# Editing a nanobody against a Photorhabdus carrier domain

Target, a carrier domain-containing protein from Photorhabdus temperata: MNGIETALGAAQSGDAMVTVGQPSHEEQRNAMTEIVIEELKKLVAGGKVTADTKLSEIDMDSMSAVAIAQRLRGNIGKLVPISVFFDDCSIAEVVEKLKRYF

Starting nanobody: QVQLQESGGGLVQAGGSLRVSCAASGRISVAGYMAWFRQAPGKEREFLAAMSFFGAAKYGDSVRGRFTISRDYAKNSVDLQLDGLRPEDTAVYYCAASDSFIDVDDPEKYAYWGQGTQVTVSS

The predicted pose of the binder on its target:
């Protein structure tokens, strides 16, 4: 057996679908929110970033959006469209748009 | 603080299989990774595999296709299934964890390490 365990619950997609007791949808949403906040804090010197922060309050350029999408892709194992970072949405709304990928 | 405890090492014949396990105490950041490395006598620590909170896996080139990383969220553990073992796989196998996005193959980027478990493959 060099691969995926069939006894696992909601298996993570991608190269390795070998997970057991996968976190609830709420736990996964909270984890993604935490990750997105941490990534966006890197763009805001000393500014507050929370789930309610609007992306229009963050001076994001396309290079930063690509970099964040690439780090998210590595972490979740699926392509993340950079377009989600250019809507005038709160971080919570961005995470909602991302939920189909995680 | 996160503490990591490896288990499951032992002696196995070439061509055999073994499963090593790593249990974590405490919370590992959701941005971070849990990973396996190994170190043979006189060699540098070698990256084997890493897995993110969401279950995305990355493998070192030397073990791709033979080793499989898996995660049990209820036990807060990560396992490495070692198949097709060869004498050159003999090493101490280490579990590691990071607090953030990192280059997963760089051992200097990992904040937490276990004590290691010995795997010995006889010819």
């Amino acid at each position: 057996m060099n691969g995926i365990e069939t006894a696992l619950g909601a298996a993570q997609s991608g190269d390795a679908m070998v997970t057991v007791g996968q976190p609830s949808h709420e736990e996964q949403r909270n984890a993604m929110t935490e990750i997105v906040i941490e990534e966006l804090k890197k763009l805001v010197a000393g500014g507050k970033v929370t789930a309610d922060t609007k992306l229009s309050e963050i001076d994001m350029d396309s290079m930063s959006a690509v970099a964040i999408a690439q780090r998210l892709r590595g972490n979740i194992g699926k392509l993340v469209p950079i377009s989600v970072f250019f809507d005038d949405c709160s971080i919570a709304e961005v995470v909602e748009k991302l939920k189909r990928y995680f | 603080q996160v503490q990591l405890q490896e288990s499951g090492g032992g002696l196995v014949q070439a061509g055999g299989s073994l499963r090593v396990s790593c249990a974590a105490s405490g919370r590992i950041s959701v941005a971070g990774y849990m990973a396996w490395f190994r170190q043979a006598p006189g060699k540098e620590r070698e990256f084997l595999a890493a897995m993110s909170f969401f279950g995305a896996a990355k493998y070192g080139d030397s073990v791709r296709g033979r080793f499989t990383i898996s995660r049990d969220y209820a036990k807060n553990s990560v396992d490495l299934q070692l198949d097709g073992l060869r004498p050159e796989d003999t090493a101490v196998y280490y579990c590691a964890a990071s607090d953030s996005f990192i280059d997963v193959d760089d051992p200097e980027k990992y904040a937490y390490w276990g004590q290691g478990t010995q795997v010995t493959v006889s010819s």

The site includes a helical surface around the target's Ala31, Ile35 and Asn75. The nanobody reaches it with Val30 in CDR1, Ser52 and Phe54 in CDR2, and Phe101 in CDR3, while its framework pairs with the backbone of target Val18 and Val20. Numbering runs sequentially along each chain, not by an antibody scheme.

All structures and binding outcomes here are computed, not measured. Each design is compared with the parent sequence, the best one so far.

## M51N and S52N

How is binding affected by M51N and S52N?

Prediction: Very negatively. In the parent sequence, binder Met51 grazes target Val18 and Thr19, and binder Ser52 hydrogen-bonds to the backbone of target Asn75. Asparagine may be too long to reproduce that bond, but the design has no reliable placement to inspect.

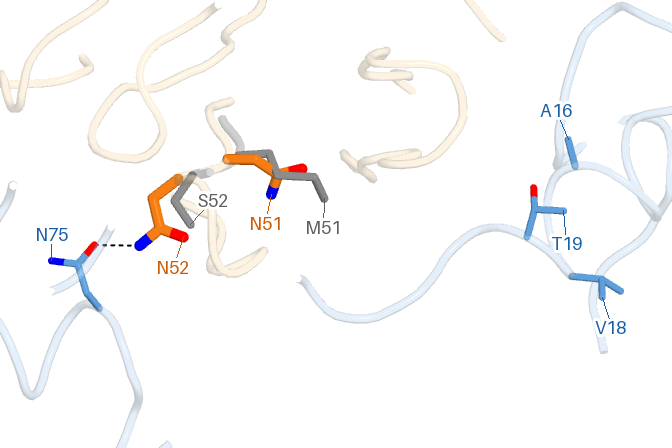
S52N and M51N near target Val18, Thr19 and Asn75, with old side chains gray, new ones orange and target residues blue. The close-ups each come from a single predicted structure, whose polar contacts are dashed; some don't hold up in repeat predictions, and the text doesn't count them.

## R27K, S52T and F54Y

What do R27K, S52T and F54Y do to binding?

Prediction: They weaken it greatly, leaving the pose uncertain. Lysine keeps the charge that pairs binder Arg27 with target Glu34. However, threonine adds a branch beside target Asn75, and tyrosine adds a hydroxyl where binder Phe54 meets the greasy target residues Met32, Ile35, Ile76 and Phe102. Either could spoil the fit.

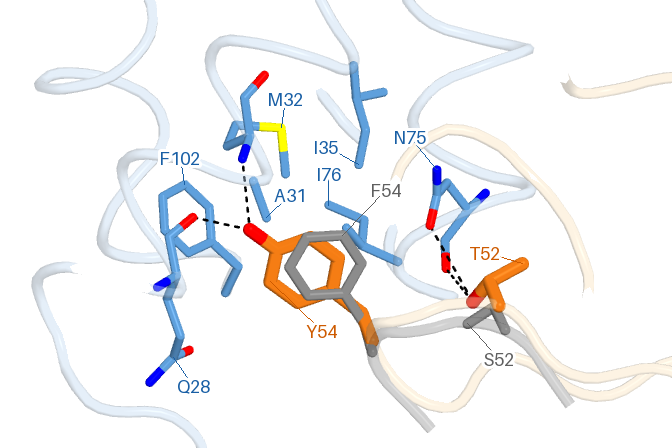
F54Y and S52T with target Met32, Ile35, Asn75 and Phe102.

## V30E and S52V

How, do V30E and S52V change binding?

Prediction: They erode it badly, and no dependable complex emerges. Binder Val30 rests against target Ala31, Glu34 and Ile35, so a glutamate there risks repelling Glu34. Valine at binder position 52 also lacks serine's hydrogen-bonding hydroxyl.

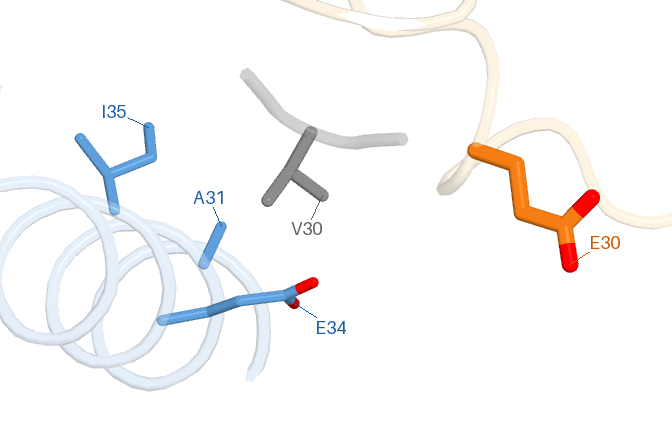
V30E, laid onto the earlier design's pose, beside target Ala31, Glu34 and Ile35.

## F54N and Y59F

In what direction, if any, do F54N and Y59F move binding?

Prediction: Far downward, with the placement unresolved. Binder Tyr59 makes no consistent target contact in the parent sequence. Suspicion therefore leans toward binder position 54, where a small polar amide replaces a ring covering a largely hydrophobic patch.

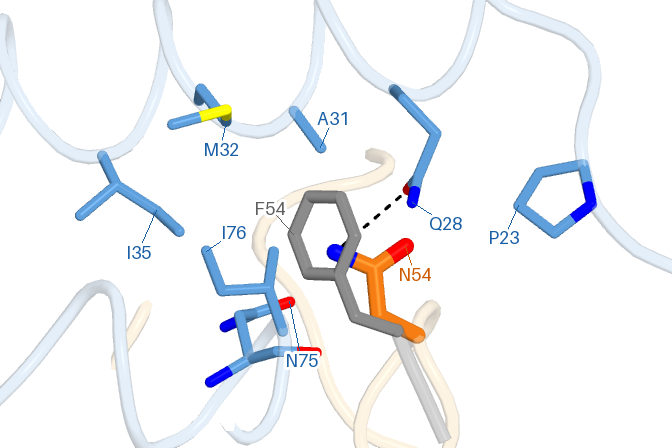
F54N among target Gln28, Met32, Ile35 and Ile76.

## G55D and A56I

How does the G55D, A56I design bind compared with the parent sequence?

Prediction: Much more weakly, in no trustworthy orientation. Binder Gly55 skims target Thr19, and binder Ala56 touches target Ile76. Glycine permits backbone turns that other residues resist, so losing it may distort CDR2, while isoleucine may add too much bulk.

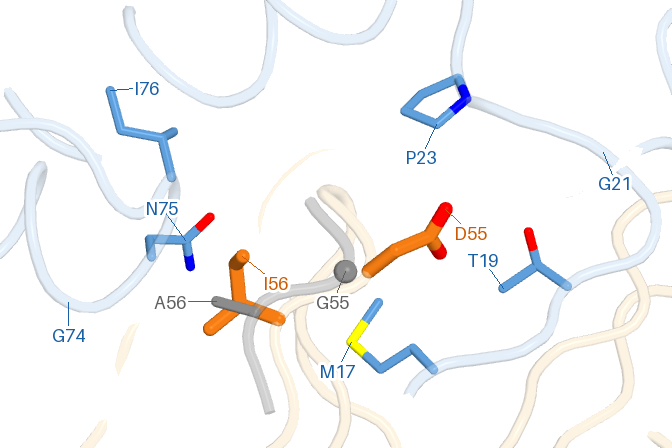
A56I and G55D near target Thr19, Asn75 and Ile76.

## V30L, G32D, F54L and F101Y

Do V30L, G32D, F54L and F101Y strengthen or weaken the complex?

Prediction: They weaken it severely, and its geometry is unclear. Binder Val30, Phe54 and Phe101 all touch target Ile35 in the parent sequence, so that shared contact is reshaped from several sides. Aspartate also adds charge where binder Gly32 brushes target Asn75. No one edit can be blamed.

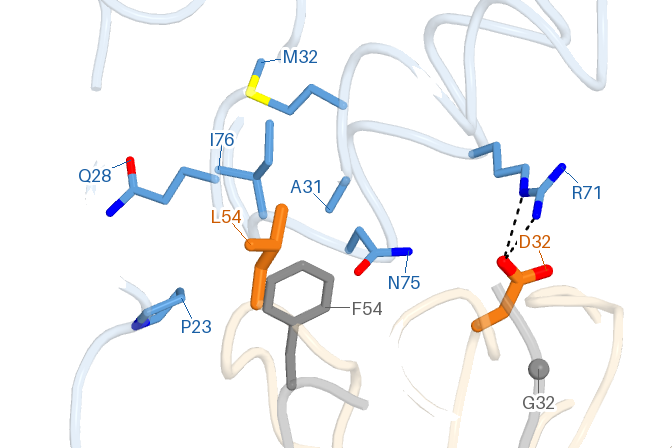
F54L and G32D near target Met32, Asn75 and Ile76.

## F54L, G55I and A56L

How is binding affected by F54L, G55I and A56L?

Prediction: Very negatively, without a settled pose. Greasy side chains alone are apparently not enough near target Ile76. Leucine lacks the flat face of binder Phe54, and enlarging its two small neighbours may crowd the loop.

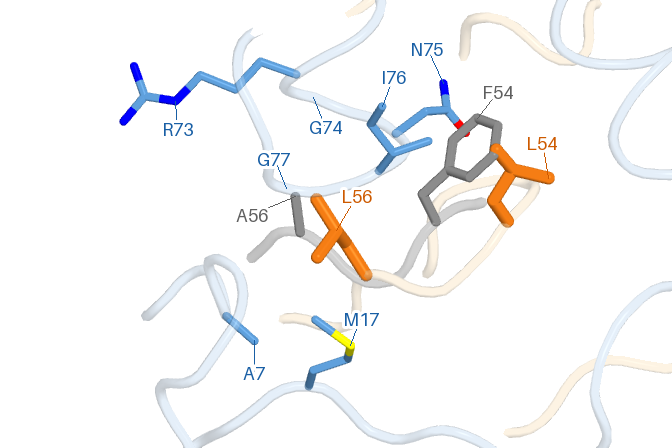
F54L and A56L near target Gly74, Asn75 and Ile76.

## A31P, F54N and F101V

What do A31P, F54N and F101V do to binding?

Prediction: They weaken it sharply, and the nanobody cannot be placed reliably. Proline constrains the backbone where binder Ala31 hydrogen-bonds to target Asn75. Two binder rings also go, including Phe101, which spans target Ile35, Glu39, Arg71 and Asn75. The smaller replacements probably cover less surface.

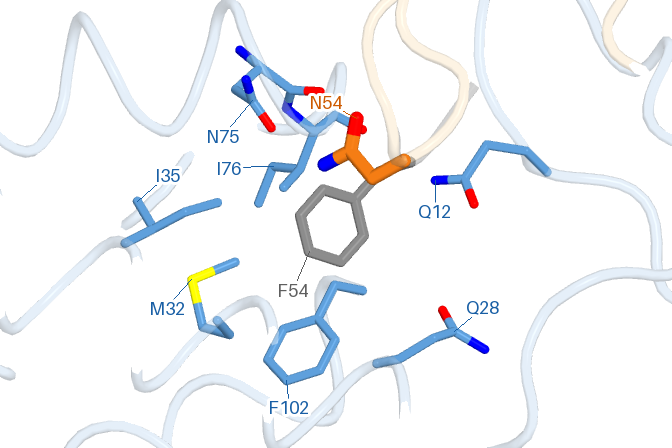
F54N, laid onto the earlier design's pose, with target Met32, Ile35, Ile76 and Phe102.

## A31K, F53Y, F54W and F101W

How, briefly, do A31K, F53Y, F54W and F101W change binding?

Prediction: They erode it heavily, leaving no credible arrangement. Binder Phe53 lies against target Pro23 and Ala31 in the parent sequence. It and the binder's Phe54 and Phe101 all grow here, as does binder position 31. Crowding is plausible, but its source cannot be isolated.

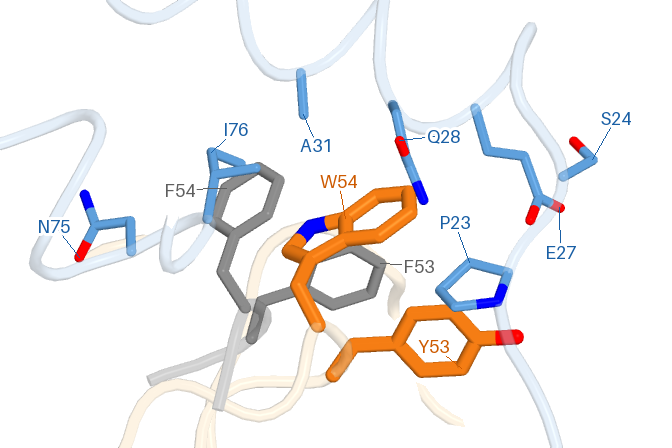
F54W and F53Y near target Pro23, Gln28, Ala31 and Ile76.

## V30I, Y33F, F54L and K109E

Which way, if any, do V30I, Y33F, F54L and K109E move binding?

Prediction: Steeply downward, with the pose in doubt. Binder Tyr33 only skims target Gly74 and Asn75, and binder Lys109 has no regular contact. The likelier causes are at the more engaged binder positions, with Val30 enlarged and the Phe54 ring removed.

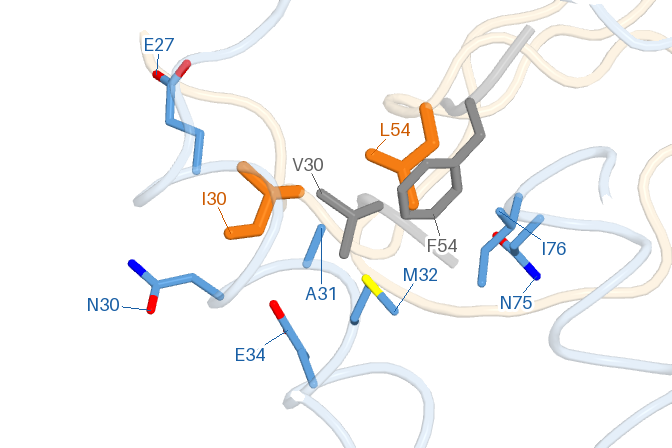
F54L and V30I near target Ala31, Met32, Glu34 and Ile76.

## F54W and F101L

How does the F54W, F101L design compare with the parent sequence?

Prediction: It binds far more weakly and has no well-defined position. Both binder sites stay hydrophobic, but one grows and the other shrinks. This suggests that shape matters around target Ile35, which both original rings touch.

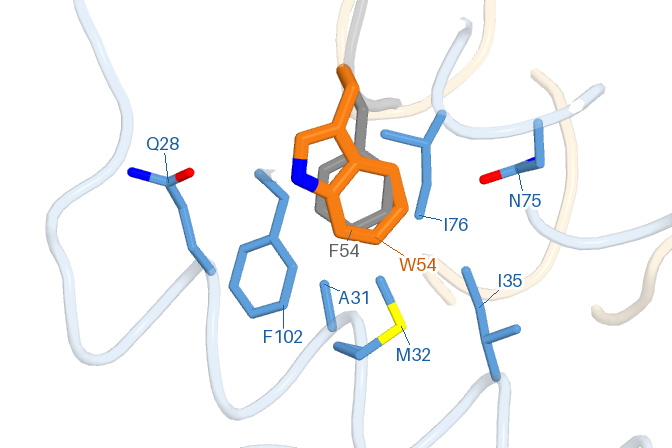
F54W among target Met32, Ile35, Ile76 and Phe102.

## A31T, G32F and F54Y

Do A31T, G32F and F54Y strengthen or weaken the complex?

Prediction: They weaken it greatly, and the new contacts cannot be trusted. Binder Ala31 and Gly32 lie by target Asn75, where a new ring may not fit. Tyrosine at binder position 54 again brings a hydroxyl to a mostly nonpolar patch.

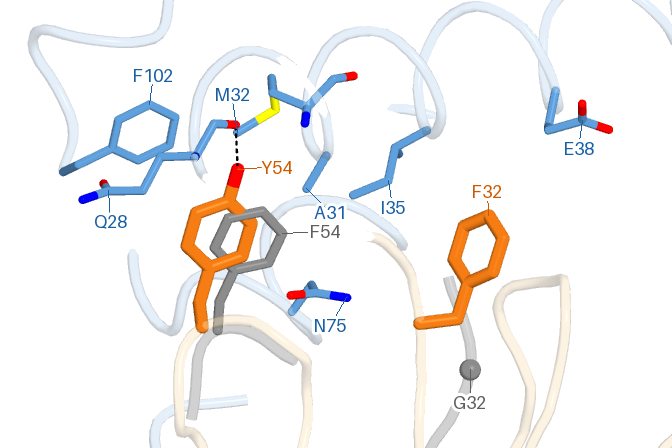
F54Y and G32F near target Met32, Ile35, Asn75 and Phe102.

## A31R and F53Y

How is binding affected by A31R and F53Y?

Prediction: Positively, and this design becomes the parent sequence. Binder Arg31 gives up alanine's backbone bond to target Asn75 but reaches target Ile35 and Glu38, at the price of approaching the like-charged target Lys42. Binder Tyr53 keeps the contacts with target Pro23 and Ala31.

Elsewhere, binder Phe54 trades target Ala31 for Asn75, and binder Ala56 loses its contact with target Ile76. Arginine's added reach may help, but the two edits cannot be separated.

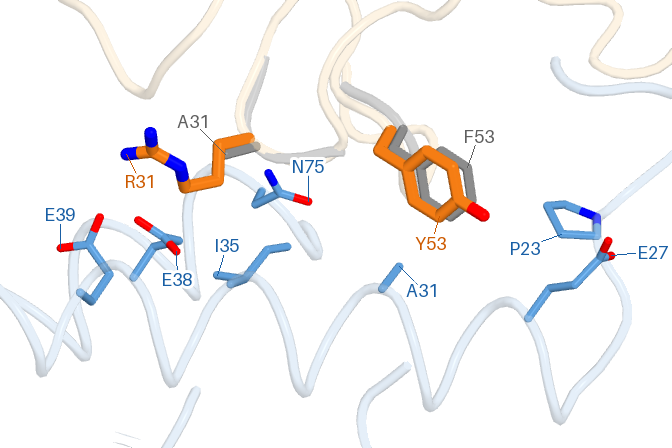
A31R and F53Y with target Pro23, Ala31, Ile35 and Glu38.

## V30I, S52N and Y53M

What do V30I, S52N and Y53M do to binding?

Prediction: They weaken it drastically, leaving the orientation undetermined. Methionine removes the binder ring facing target Pro23, and isoleucine adds bulk by target Ile35. Replacing binder Ser52 may again disrupt the hydrogen bond to target Asn75.

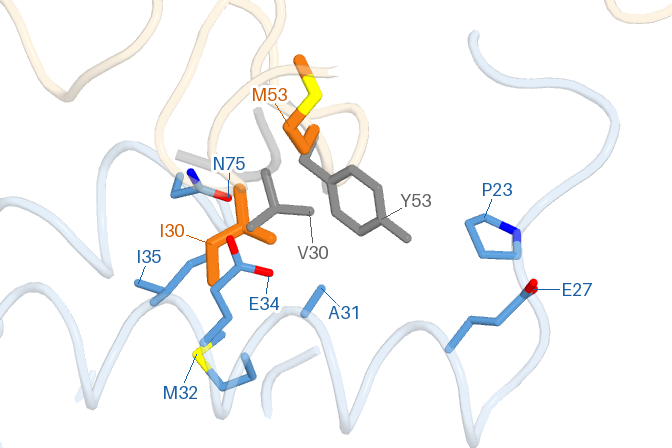
V30I and Y53M, laid onto the earlier design's pose, near target Pro23, Ala31 and Ile35.

## V30A, R31G and Y33D

How, in short, do V30A, R31G and Y33D change binding?

Prediction: They boost it, and all three are carried forward. Binder Ala30 still touches target Ala31 and Ile35, loses Glu34, and gains a backbone hydrogen bond to Asn75. Binder Gly31 makes only light contact but removes the positive charge near target Lys42. Binder Asp33 has no lasting contact.

New hydrogen bonds link binder Ser29 to target Glu34, and binder Ser52 and the Phe54 backbone to target Asn75. Smaller side chains may let the loops settle into these bonds, apparently outweighing the contacts binder Phe101 loses with target Ile35, Glu39 and Asn75.

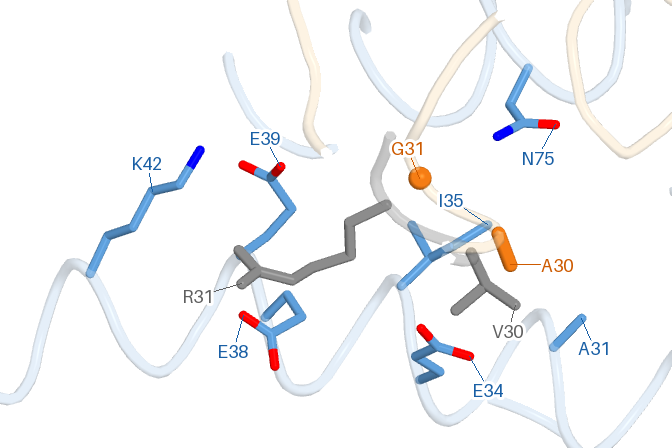
V30A and R31G near target Glu34, Ile35, Lys42 and Asn75.

## A30V and Y53F

In what direction, if any, do A30V and Y53F move binding?

Prediction: Far downward. The nanobody shifts, and binder Val30 holds none of alanine's contacts. Binder Phe53 touches target Pro23, Gln28 and Ala31 but loses the backbone bond that Tyr53 makes to target Asn75.

Binder Arg27 and Ser29 let go of target Glu34, and binder Ser52 loses a bond to target Asn75, although binder Phe101 regains target Ile35. The lost polar links may explain the drop. Both edits restore starting residues, so their effect probably depends on their neighbours.

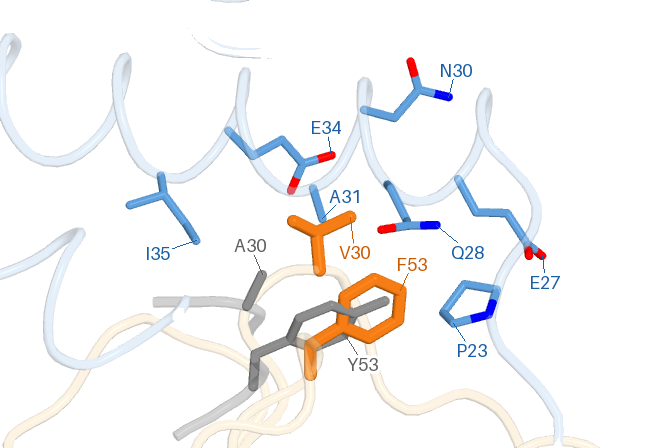
Y53F and A30V near target Pro23, Ala31, Glu34 and Ile35.

## A30V, G31S, A56V and K109Q

How does the A30V, G31S, A56V, K109Q design compare with the parent sequence?

Prediction: It binds more tightly and becomes the parent sequence. Binder Val30 adds target Glu34 to alanine's contacts and keeps the backbone bond to target Asn75, so valine can fit here. Binder Ser31 touches only lightly, and binder Gln109 has no steady contact.

Binder Val56 sits against target Asn75 and Ile76, which alanine merely grazes. Nearby, binder Ala57 pairs with the backbone of target Ala7, and binder Lys58 hydrogen-bonds to target Gly74. This broader CDR2 contact may outweigh losing the links from binder Ser29 to target Glu34 and binder Phe54 to target Ile35, though no single edit can take the credit.

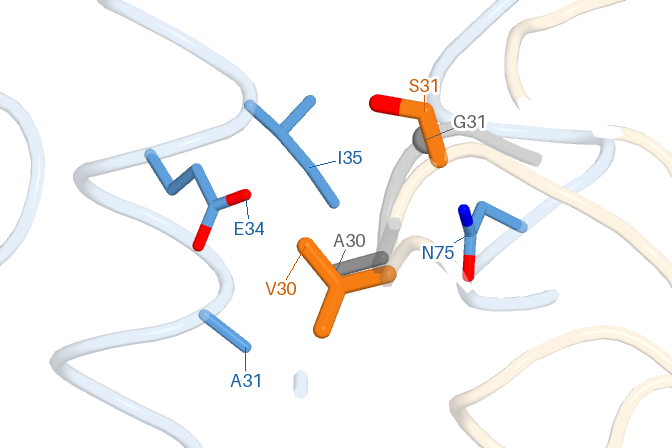
A30V and G31S with target Ala31, Glu34, Ile35 and Asn75.

## S52M and V104R

Do S52M and V104R strengthen or weaken the complex?

Prediction: They weaken it profoundly, and no convincing pose remains. Methionine is longer than binder Ser52 and lacks its hydroxyl for bonding to target Asn75. Arginine puts a charge where binder Val104 meets the hydrophobic target Ile4. Either may be responsible.

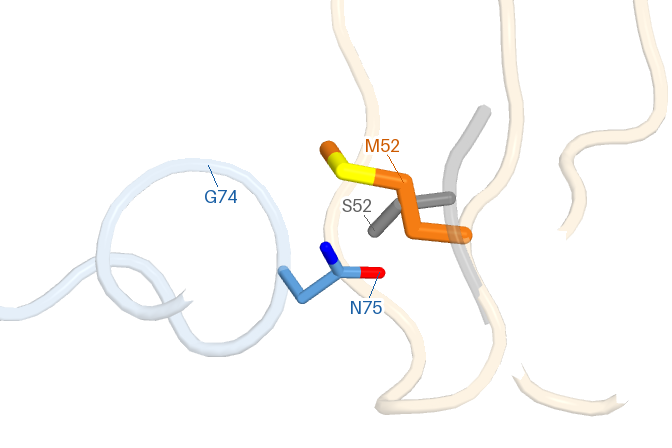
S52M beside target Gly74 and Asn75.

## S52A, Y53F, Y59W and F101P

How is binding affected by S52A, Y53F, Y59W and F101P?

Prediction: Very negatively, with the complex poorly defined. Alanine adds no bulk at binder position 52 but removes the hydroxyl, and binder position 53 loses its hydroxyl too. Tryptophan may disturb the contacts of binder Tyr59 with target Glu5 and Ala7, while proline removes the binder ring facing target Ile35 and Arg71. Several losses may combine.

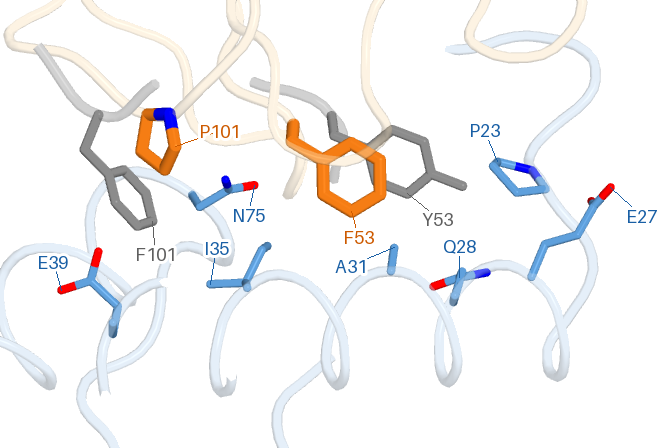
F101P and Y53F, laid onto the earlier design's pose, near target Pro23, Ala31, Ile35 and Glu39.

## What this target wants from a binder

The best design carries A31S, Y33D, F53Y, A56V and K109Q relative to the start. It is predicted to bind far better, with a confidently modelled interface.

Final nanobody: QVQLQESGGGLVQAGGSLRVSCAASGRISVSGDMAWFRQAPGKEREFLAAMSYFGVAKYGDSVRGRFTISRDYAKNSVDLQLDGLRPEDTAVYYCAASDSFIDVDDPEQYAYWGQGTQVTVSS

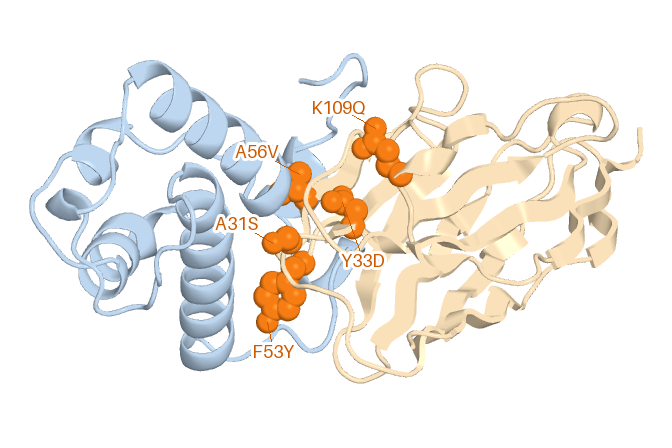
The final complex, with the target pale blue, the binder pale orange and side chains that differ from the start as orange spheres.

The predictions favor a small hydroxyl-bearing residue, binder Ser52, against target Asn75, and phenylalanine at binder position 54 against target Met32, Ile76 and Phe102. Every design replacing either fares far worse, as does every design replacing binder Phe101, although each includes other edits.

Around these, they favor valine or alanine at binder position 30 by target Ile35, a small residue at 31, tyrosine at 53 by target Pro23, and valine at 56 by target Ile76. The modelled interface also uses salt bridges from binder Arg27 and Arg64 to target Glu34 and Glu5, and nonpolar contact between binder Val104 and target Ile4. Backbone pairing joins binder positions 57 and 59 to target Ala7 and Glu5, and binder positions 71 and 73 to target Val18 and Val20.

With the caution that grouped edits require, the predictions argue against replacing binder Gly32 or Gly55, placing a negative charge beside target Glu34, or resizing the rings at binder positions 54 and 101.